The target is a YozE SAM-like domain-containing protein from Sphingomonadaceae.

Target sequence: MSRQGPCEMSEPFGQWLLKQHLREGWVGDLARAGKSDPKFPKSGSPEDVRARLRELMAEGDMFEAVDDAETDWLSY

Starting minibinder sequence: GLSEAEKERLYRRAIILAGRPESMAEYGASYPKQAELFEKARAAFESGSPELREYAIEYMIYREERQKRKQ

Computed backbone of the complex, before any changes:
């Protein structure tokens, strides 16, 4: 049985997300924006990424992209 | 049509989102039909409705089709 829960994750969401920078679609767009952002929370949770997007006044589509990225990350 | 494996993938993703209602707060007004379908799935999640699987899959199909059209 696969392990569940945050204490079993091997990679922070922010770090995982930046590795998606070659993907097509909104998750890729989000990853590319994160690589260009010196304040991107590389060790952060999905909520940390949302907080950064709020600071940048990002459009709603970017928040939907975070949701999509998070569900992929958790479907590991 | 969608395979049973793909339907299961969509269901699992929808359950994650329905368990965190704040996830739609940032973009729900931009996509009112999607928000309507999400609320239907979320209400089924909160009430333990036997129709949750059907509603969750409907939401995710709409969401993915909408995203394809925007790209």
């Amino acid at each position: 049985m696969s392990r569940q829960g945050p204490c079993e994750m091997s990679e922070p969401f922010g770090q995982w997300l930046l590795k998606q920078h070659l993907r097509e679609g909104w998750v890729g767009d989000l990853a590319r924006a994160g690589k260009s952002d010196p304040k991107f929370p590389k060790s952060g949770s999905p909520e940390d990424v949302r907080a950064r997007l709020r600071e940048l006044m990002a459009e709603g589509d970017m928040f939907e992209a975070v949701d999509d990225a998070e569900t992929d990350w958790l479907s590991y | 049509g969608l395979s049973e494996a793909e339907k299961e993938r969509l269901y699992r993703r929808a359950i994650i989102l329905a368990g965190r209602p704040e996830s739609m707060a940032e973009y729900g007004a931009s996509y009112p039909k999607q928000a309507e379908l999400f609320e239907k799935a979320r209400a089924a999640f909160e009430s333990g409705s036997p129709e949750l699987r059907e509603y969750a899959i409907e939401y995710m199909i709409y969401r993915e089709e909408r995203q394809k059209r925007k790209q």

The structures and outcomes described here come from a computational model, so they are plausible predictions that no measurement has verified.

What happens when Arg20Lys changes a loop of the starting binder, the initial reference? Predicted binding is essentially unchanged. Arginine forms a salt bridge with target Glu70 while lying near the like-charged target Arg50. Lysine keeps the positive charge and the bridge, which probably explains the tie. The reference retains Arg20.

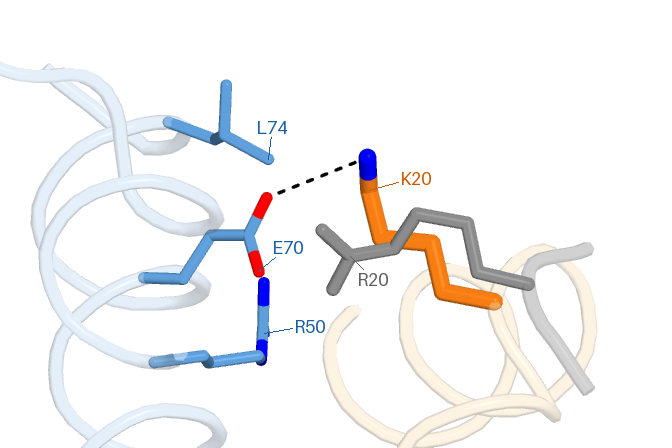
Arg20Lys, with the old side chain gray, the new one orange, and target Arg50, Glu70 and Leu74 blue. Each close-up shows one of several predicted models, with close polar atoms joined by dashes; the text goes by what most predictions agree on, which may be fewer bonds.

How does the binder fare with Leu17Lys in helix 1 and Gln34Arg in helix 2? This variant scores below the reference and is dropped. Leu17 rests against target Asp67 and Thr71, and Gln34 hydrogen-bonds to target Glu64. Positive charges might seem suited to these acidic neighbors, but the model cannot place the variant reliably, and neither mutation can be blamed individually.

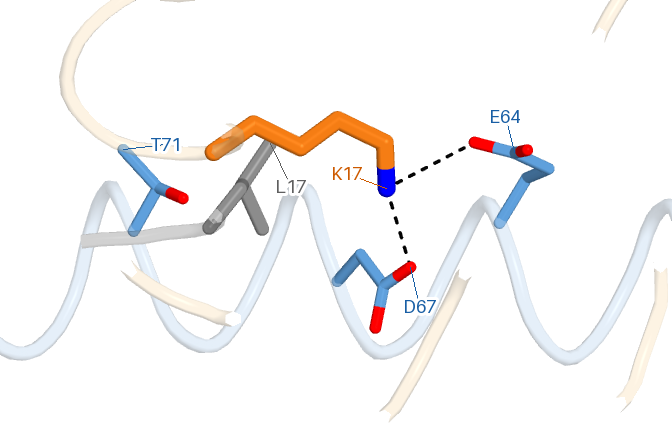
Leu17Lys beside target Glu64, Asp67 and Thr71.

What comes of pairing Arg20Leu in the binder's loop with Arg66Ala in helix 3? Predicted affinity falls, so both arginines stay. Arg20 pairs with target Glu70, and Arg66 with target Glu64. The new arrangement is uncertain, but neither nonpolar replacement can form a salt bridge, a plausible source of the loss.

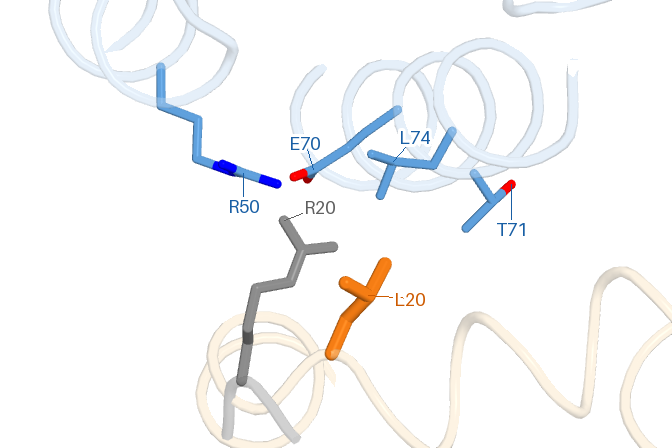
Arg20Leu with target Arg50, Glu70, Thr71 and Leu74.

What follows if the binder takes Ser23Arg in the loop and Arg63Trp in helix 3? The pair is computed to be unfavorable and is discarded. Ser23 only grazes target Asp67, whereas Arg63 forms salt bridges with target Glu64 and Asp68 and hydrogen-bonds to the Glu64 backbone. Bulky, neutral tryptophan may suit that acidic patch poorly, although no dependable structure emerges and the loop mutation could also contribute.

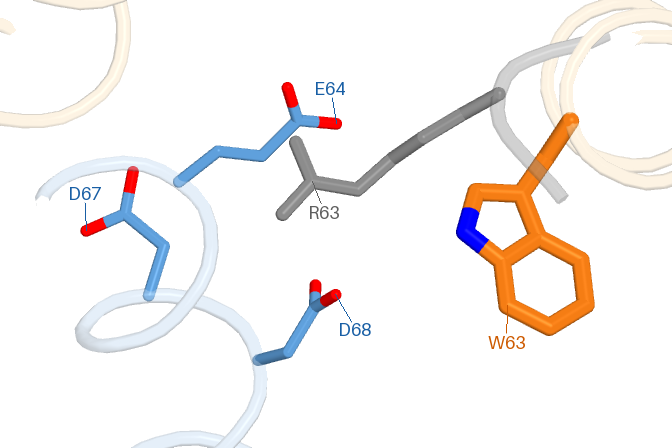
Arg63Trp overlaid on the reference pose, with target Glu64, Asp67 and Asp68.

Where do Arg13Phe in helix 1 and Arg63Asn in helix 3 leave the binder? Predicted binding is reduced, and the reference stands. Arg13 hydrogen-bonds to target Thr71 and, like Arg63, forms a salt bridge with target Asp68. Removing two positive charges opposite an acidic surface is a likely cost, though the variant's own contacts are unresolved.

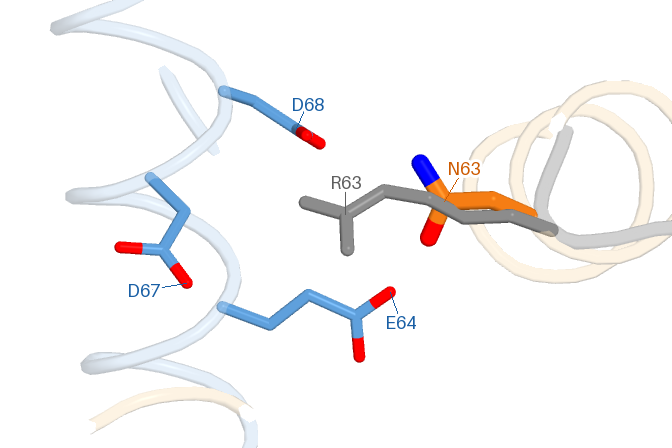
Arg63Asn overlaid on the reference pose, near target Glu64, Asp67 and Asp68.

How do Ile16Pro in helix 1 and Gln34Met in helix 2 affect the binder? The variant scores below the reference and is set aside. Ile16 lies against target Thr71 and Leu74, and Gln34 hydrogen-bonds to target Glu64. Proline tends to disrupt helices, and methionine lacks glutamine's hydrogen-bonding amide. Either could matter, but there is no trustworthy model of the new complex.

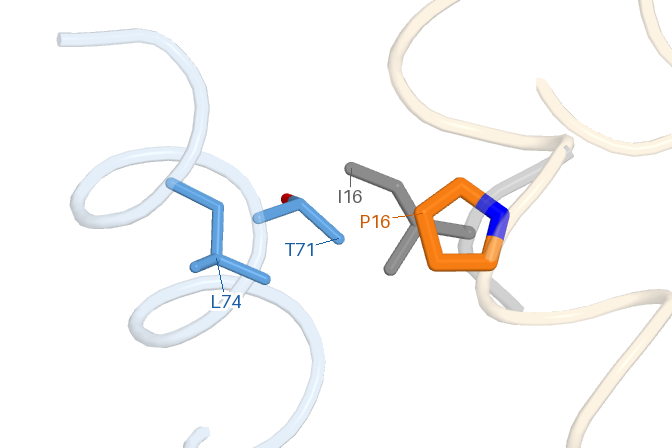
Ile16Pro overlaid on the reference pose, with target Thr71 and Leu74.

What does Glu22Gly do in the binder's loop? Predicted affinity rises. Glu22 has no lasting contact with the target, and glycine only brushes target Arg50 and Asp67, so the effect appears indirect. Binder Ser23 gains hydrogen bonds to target Arg50 and the backbone of target Phe63, while binder Arg20 now meets target Leu74.

In exchange, binder Ile16 leaves target Leu74, binder Leu17 leaves target Thr71, and binder Arg63 loses its hydrogen bond to the target backbone. Glycine's flexibility may let the loop settle differently, and shedding a negative charge near an acidic surface may also help. This variant becomes the reference.

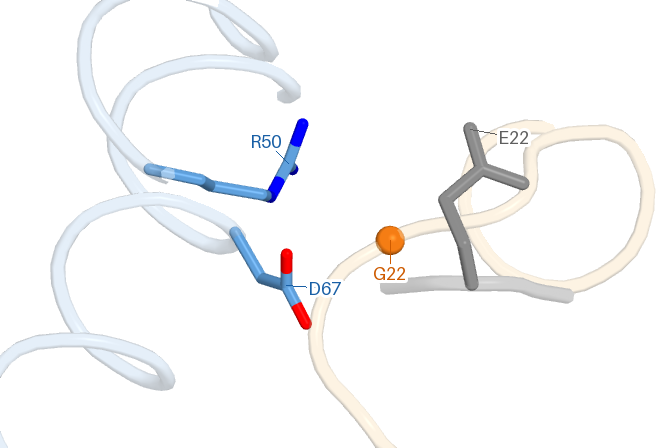
Glu22Gly, with the earlier binder overlaid on the new pose beside target Arg50 and Asp67.

What is the effect of Arg20Glu and Ser23Ala in the same loop? Predicted binding is greatly improved. Arg20 touches target Leu74 and pairs with target Glu70. Glutamate instead forms a salt bridge with target Arg50 and lies against both Arg50 and Glu70, despite the like charges of target Glu47 and Glu70 nearby. Alanine gives up serine's hydrogen bonds to target Arg50, Asp67 and the Phe63 backbone.

Elsewhere, binder Arg13 gains a hydrogen bond to target Thr71 and binder Ile16 settles against target Glu70 and Leu74, while binder Tyr31 and Gln34 lose hydrogen bonds. The new salt bridge is an attractive explanation, but the two mutations arrive together. Both pass into the new reference.

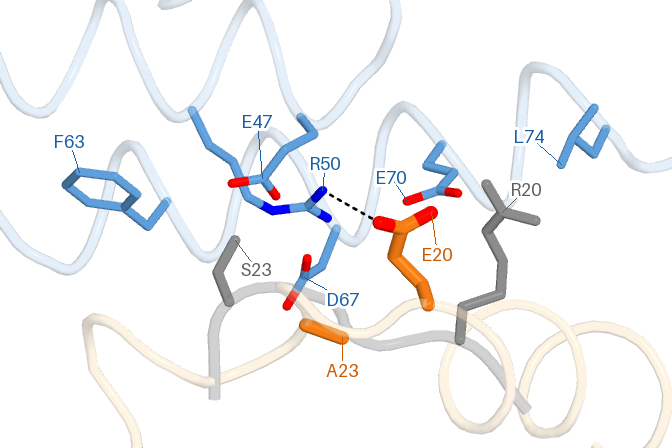
Arg20Glu and Ser23Ala with target Glu47, Arg50, Phe63, Asp67, Glu70 and Leu74.

What about Gln34Phe in helix 2 with Gln71Arg at the binder's C-terminus? Predicted affinity falls sharply, and neither is kept. In the reference, Gln34 only skims target Glu64, and Gln71 does the same at target Trp26. These faint contacts do not explain so large a loss, and the variant's placement is uncertain.

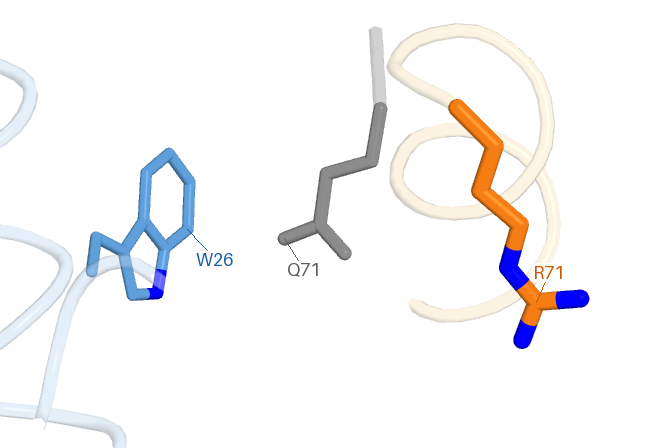
Gln71Arg overlaid on the reference pose, beside target Trp26.

How does the binder respond to Glu20Leu alone in its loop? The variant scores far below the reference, so Glu20 stays. Leucine rests against target Asp67 and Glu70 but cannot pair with target Arg50. Binder Ile16 loses target Glu70 and Leu74, binder Arg13 trades its hydrogen bond to target Thr71 for bonds to target Asp68, and binder Tyr31 regains target Asp61. This single mutation suggests that glutamate both supplies a useful salt bridge and helps position helix 1.

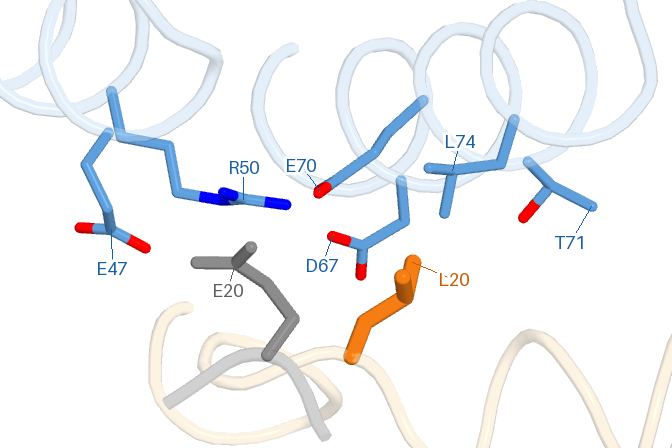
Glu20Leu with target Glu47, Arg50, Asp67, Glu70, Thr71 and Leu74.

What results from Arg13Asp and Leu17Tyr, both in the binder's first helix? The pair is computed to be strongly unfavorable and is dropped. Arg13 now hydrogen-bonds to target Thr71 and forms a salt bridge with target Asp72, while Leu17 sits against target Asp67 and Thr71. Aspartate could be repelled there and tyrosine could crowd the site, but no reliable structure confirms either idea.

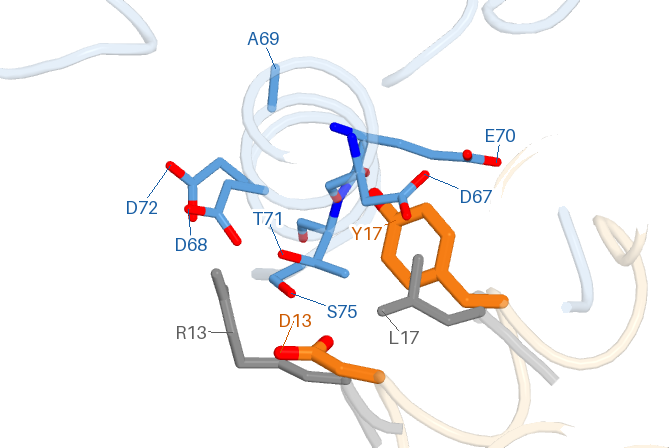
Arg13Asp and Leu17Tyr overlaid on the reference pose, with target residues including Asp67, Asp68, Thr71 and Asp72.

Where do the binder loop mutations Glu20Trp and Tyr27Asn lead? Predicted binding is greatly reduced, leaving the reference in place. Tryptophan cannot reproduce the salt bridge to target Arg50. Tyr27 spreads over target Gly60, Phe63, Glu64 and Asp67 and hydrogen-bonds to Asp67, a footprint probably too broad for asparagine. The new contacts are unresolved, as is each mutation's share of the loss.

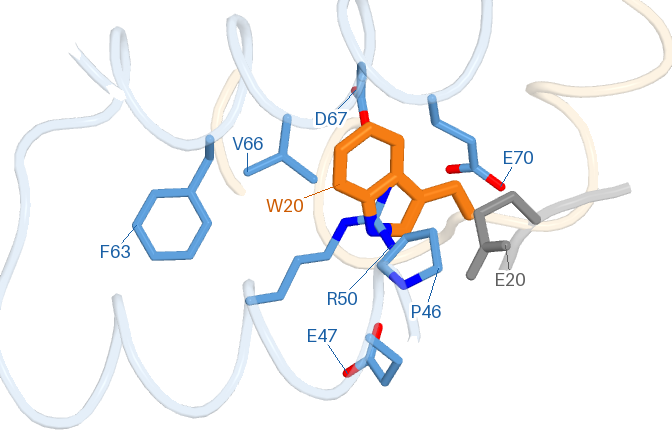
Glu20Trp overlaid on the reference pose, with target residues including Glu47, Arg50, Asp67 and Glu70.

What if the binder carries Glu26Ile in the loop and Gln67Lys in helix 3? Predicted affinity falls steeply, and the pair is discarded. Glu26 forms a salt bridge with target Arg54 and touches target Phe63. Gln67 leans on target Trp26 and hydrogen-bonds to target Glu64 and Asp68. Both sets of contacts could be disturbed, though the model finds no convincing arrangement for the variant.

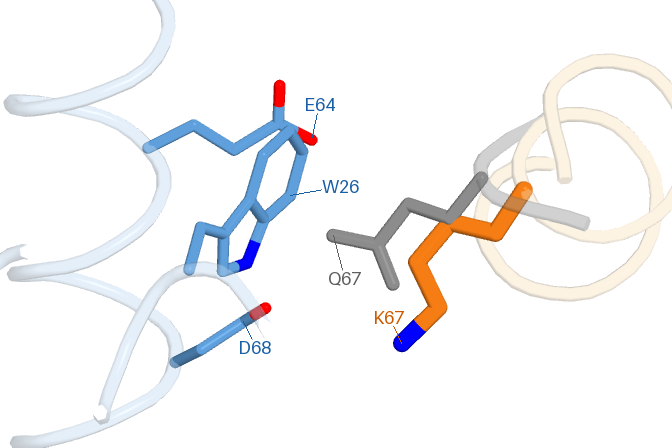
Gln67Lys overlaid on the reference pose, with target Trp26, Glu64 and Asp68.

And Glu26Ile by itself? It scores far below the reference and is not kept. This mutation is therefore enough for a large loss, leaving the effect of Gln67Lys unknown. The pose is again uncertain, but isoleucine has no charge to offer target Arg54, which points to that salt bridge as important.

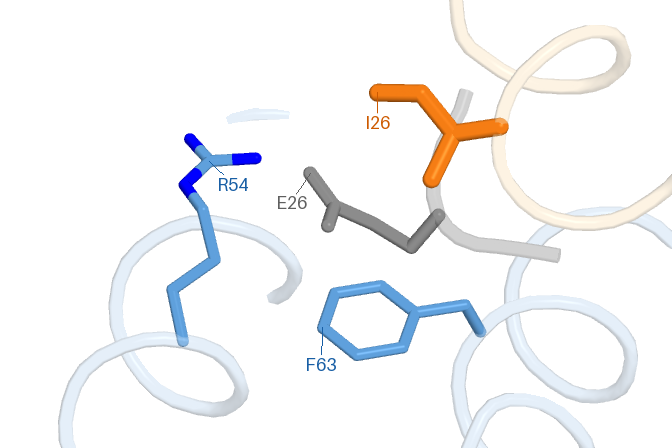
Glu26Ile overlaid on the reference pose, with target Arg54 and Phe63.

How does the binder fare with Ala14Gly in helix 1 and Lys70His in helix 3? The combination is computed to be favorable and becomes the reference. Neither alanine nor glycine at position 14 consistently touches the target. Lys70 lies against target Trp26 and pairs with target Asp61, whereas histidine holds neither contact, and binder Gln67 also leaves Trp26. The contacts do not explain the gain, and neither mutation can be credited alone.

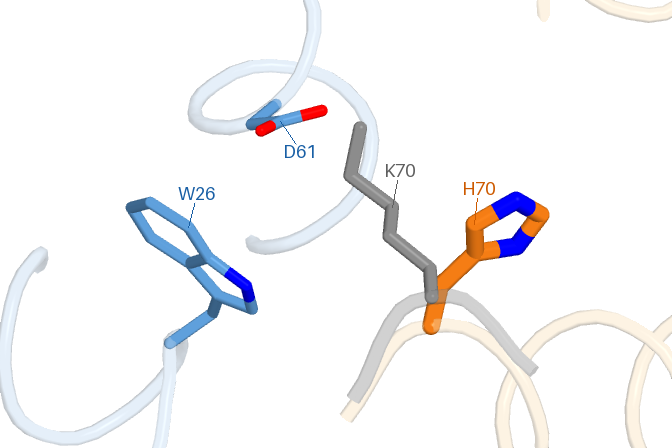
Lys70His with target Trp26 and Asp61.

What does Arg66Lys do in the binder's third helix? Predicted binding is greatly reduced, so arginine stays. Arg66 forms a salt bridge with target Glu64. Lysine preserves the charge, yet the variant cannot be placed with confidence. Arginine's longer reach and its flat, multiply hydrogen-bonding guanidinium group may be what this site requires.

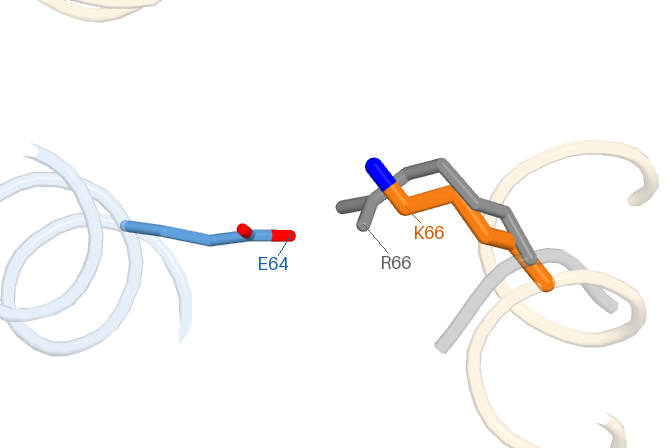
Arg66Lys overlaid on the reference pose, beside target Glu64.

The best design carries Ala14Gly, Arg20Glu, Glu22Gly, Ser23Ala and Lys70His. It scores far above the starting binder, and its interface is predicted with confidence.

Final sequence: GLSEAEKERLYRRGIILAGEPGAMAEYGASYPKQAELFEKARAAFESGSPELREYAIEYMIYREERQKRHQ

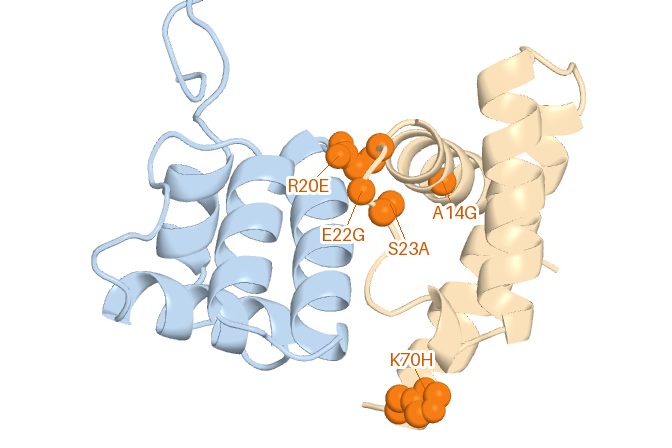
The final complex, with the target pale blue, the binder pale orange, and side chains that differ from the start as orange spheres.

The predictions favor a binder that matches this target's charges patch by patch. Binder Arg13, Arg63 and Arg66 meet target Asp72, Asp68 and Glu64, respectively, supported by hydrogen bonds from binder Gln67. In the binder's loop, Glu20 and Glu26 pair with target Arg50 and Arg54. Aliphatic side chains at binder positions 16 and 17 cover the area around target Thr71, and binder Tyr27 provides a broad aromatic contact while joining the backbone of binder Met24 in hydrogen-bonding to target Asp67. Glycine is favored at binder position 22, whereas Gly14, Ala23 and His70 are supported only as parts of paired mutations.

The clearest changes to avoid in the binder, according to the model, are nonpolar replacements for Glu20 or Glu26 and lysine in place of Arg66. Paired mutations also argue, less directly, against removing Arg13 or Arg63, shrinking Tyr27, or putting proline into helix 1.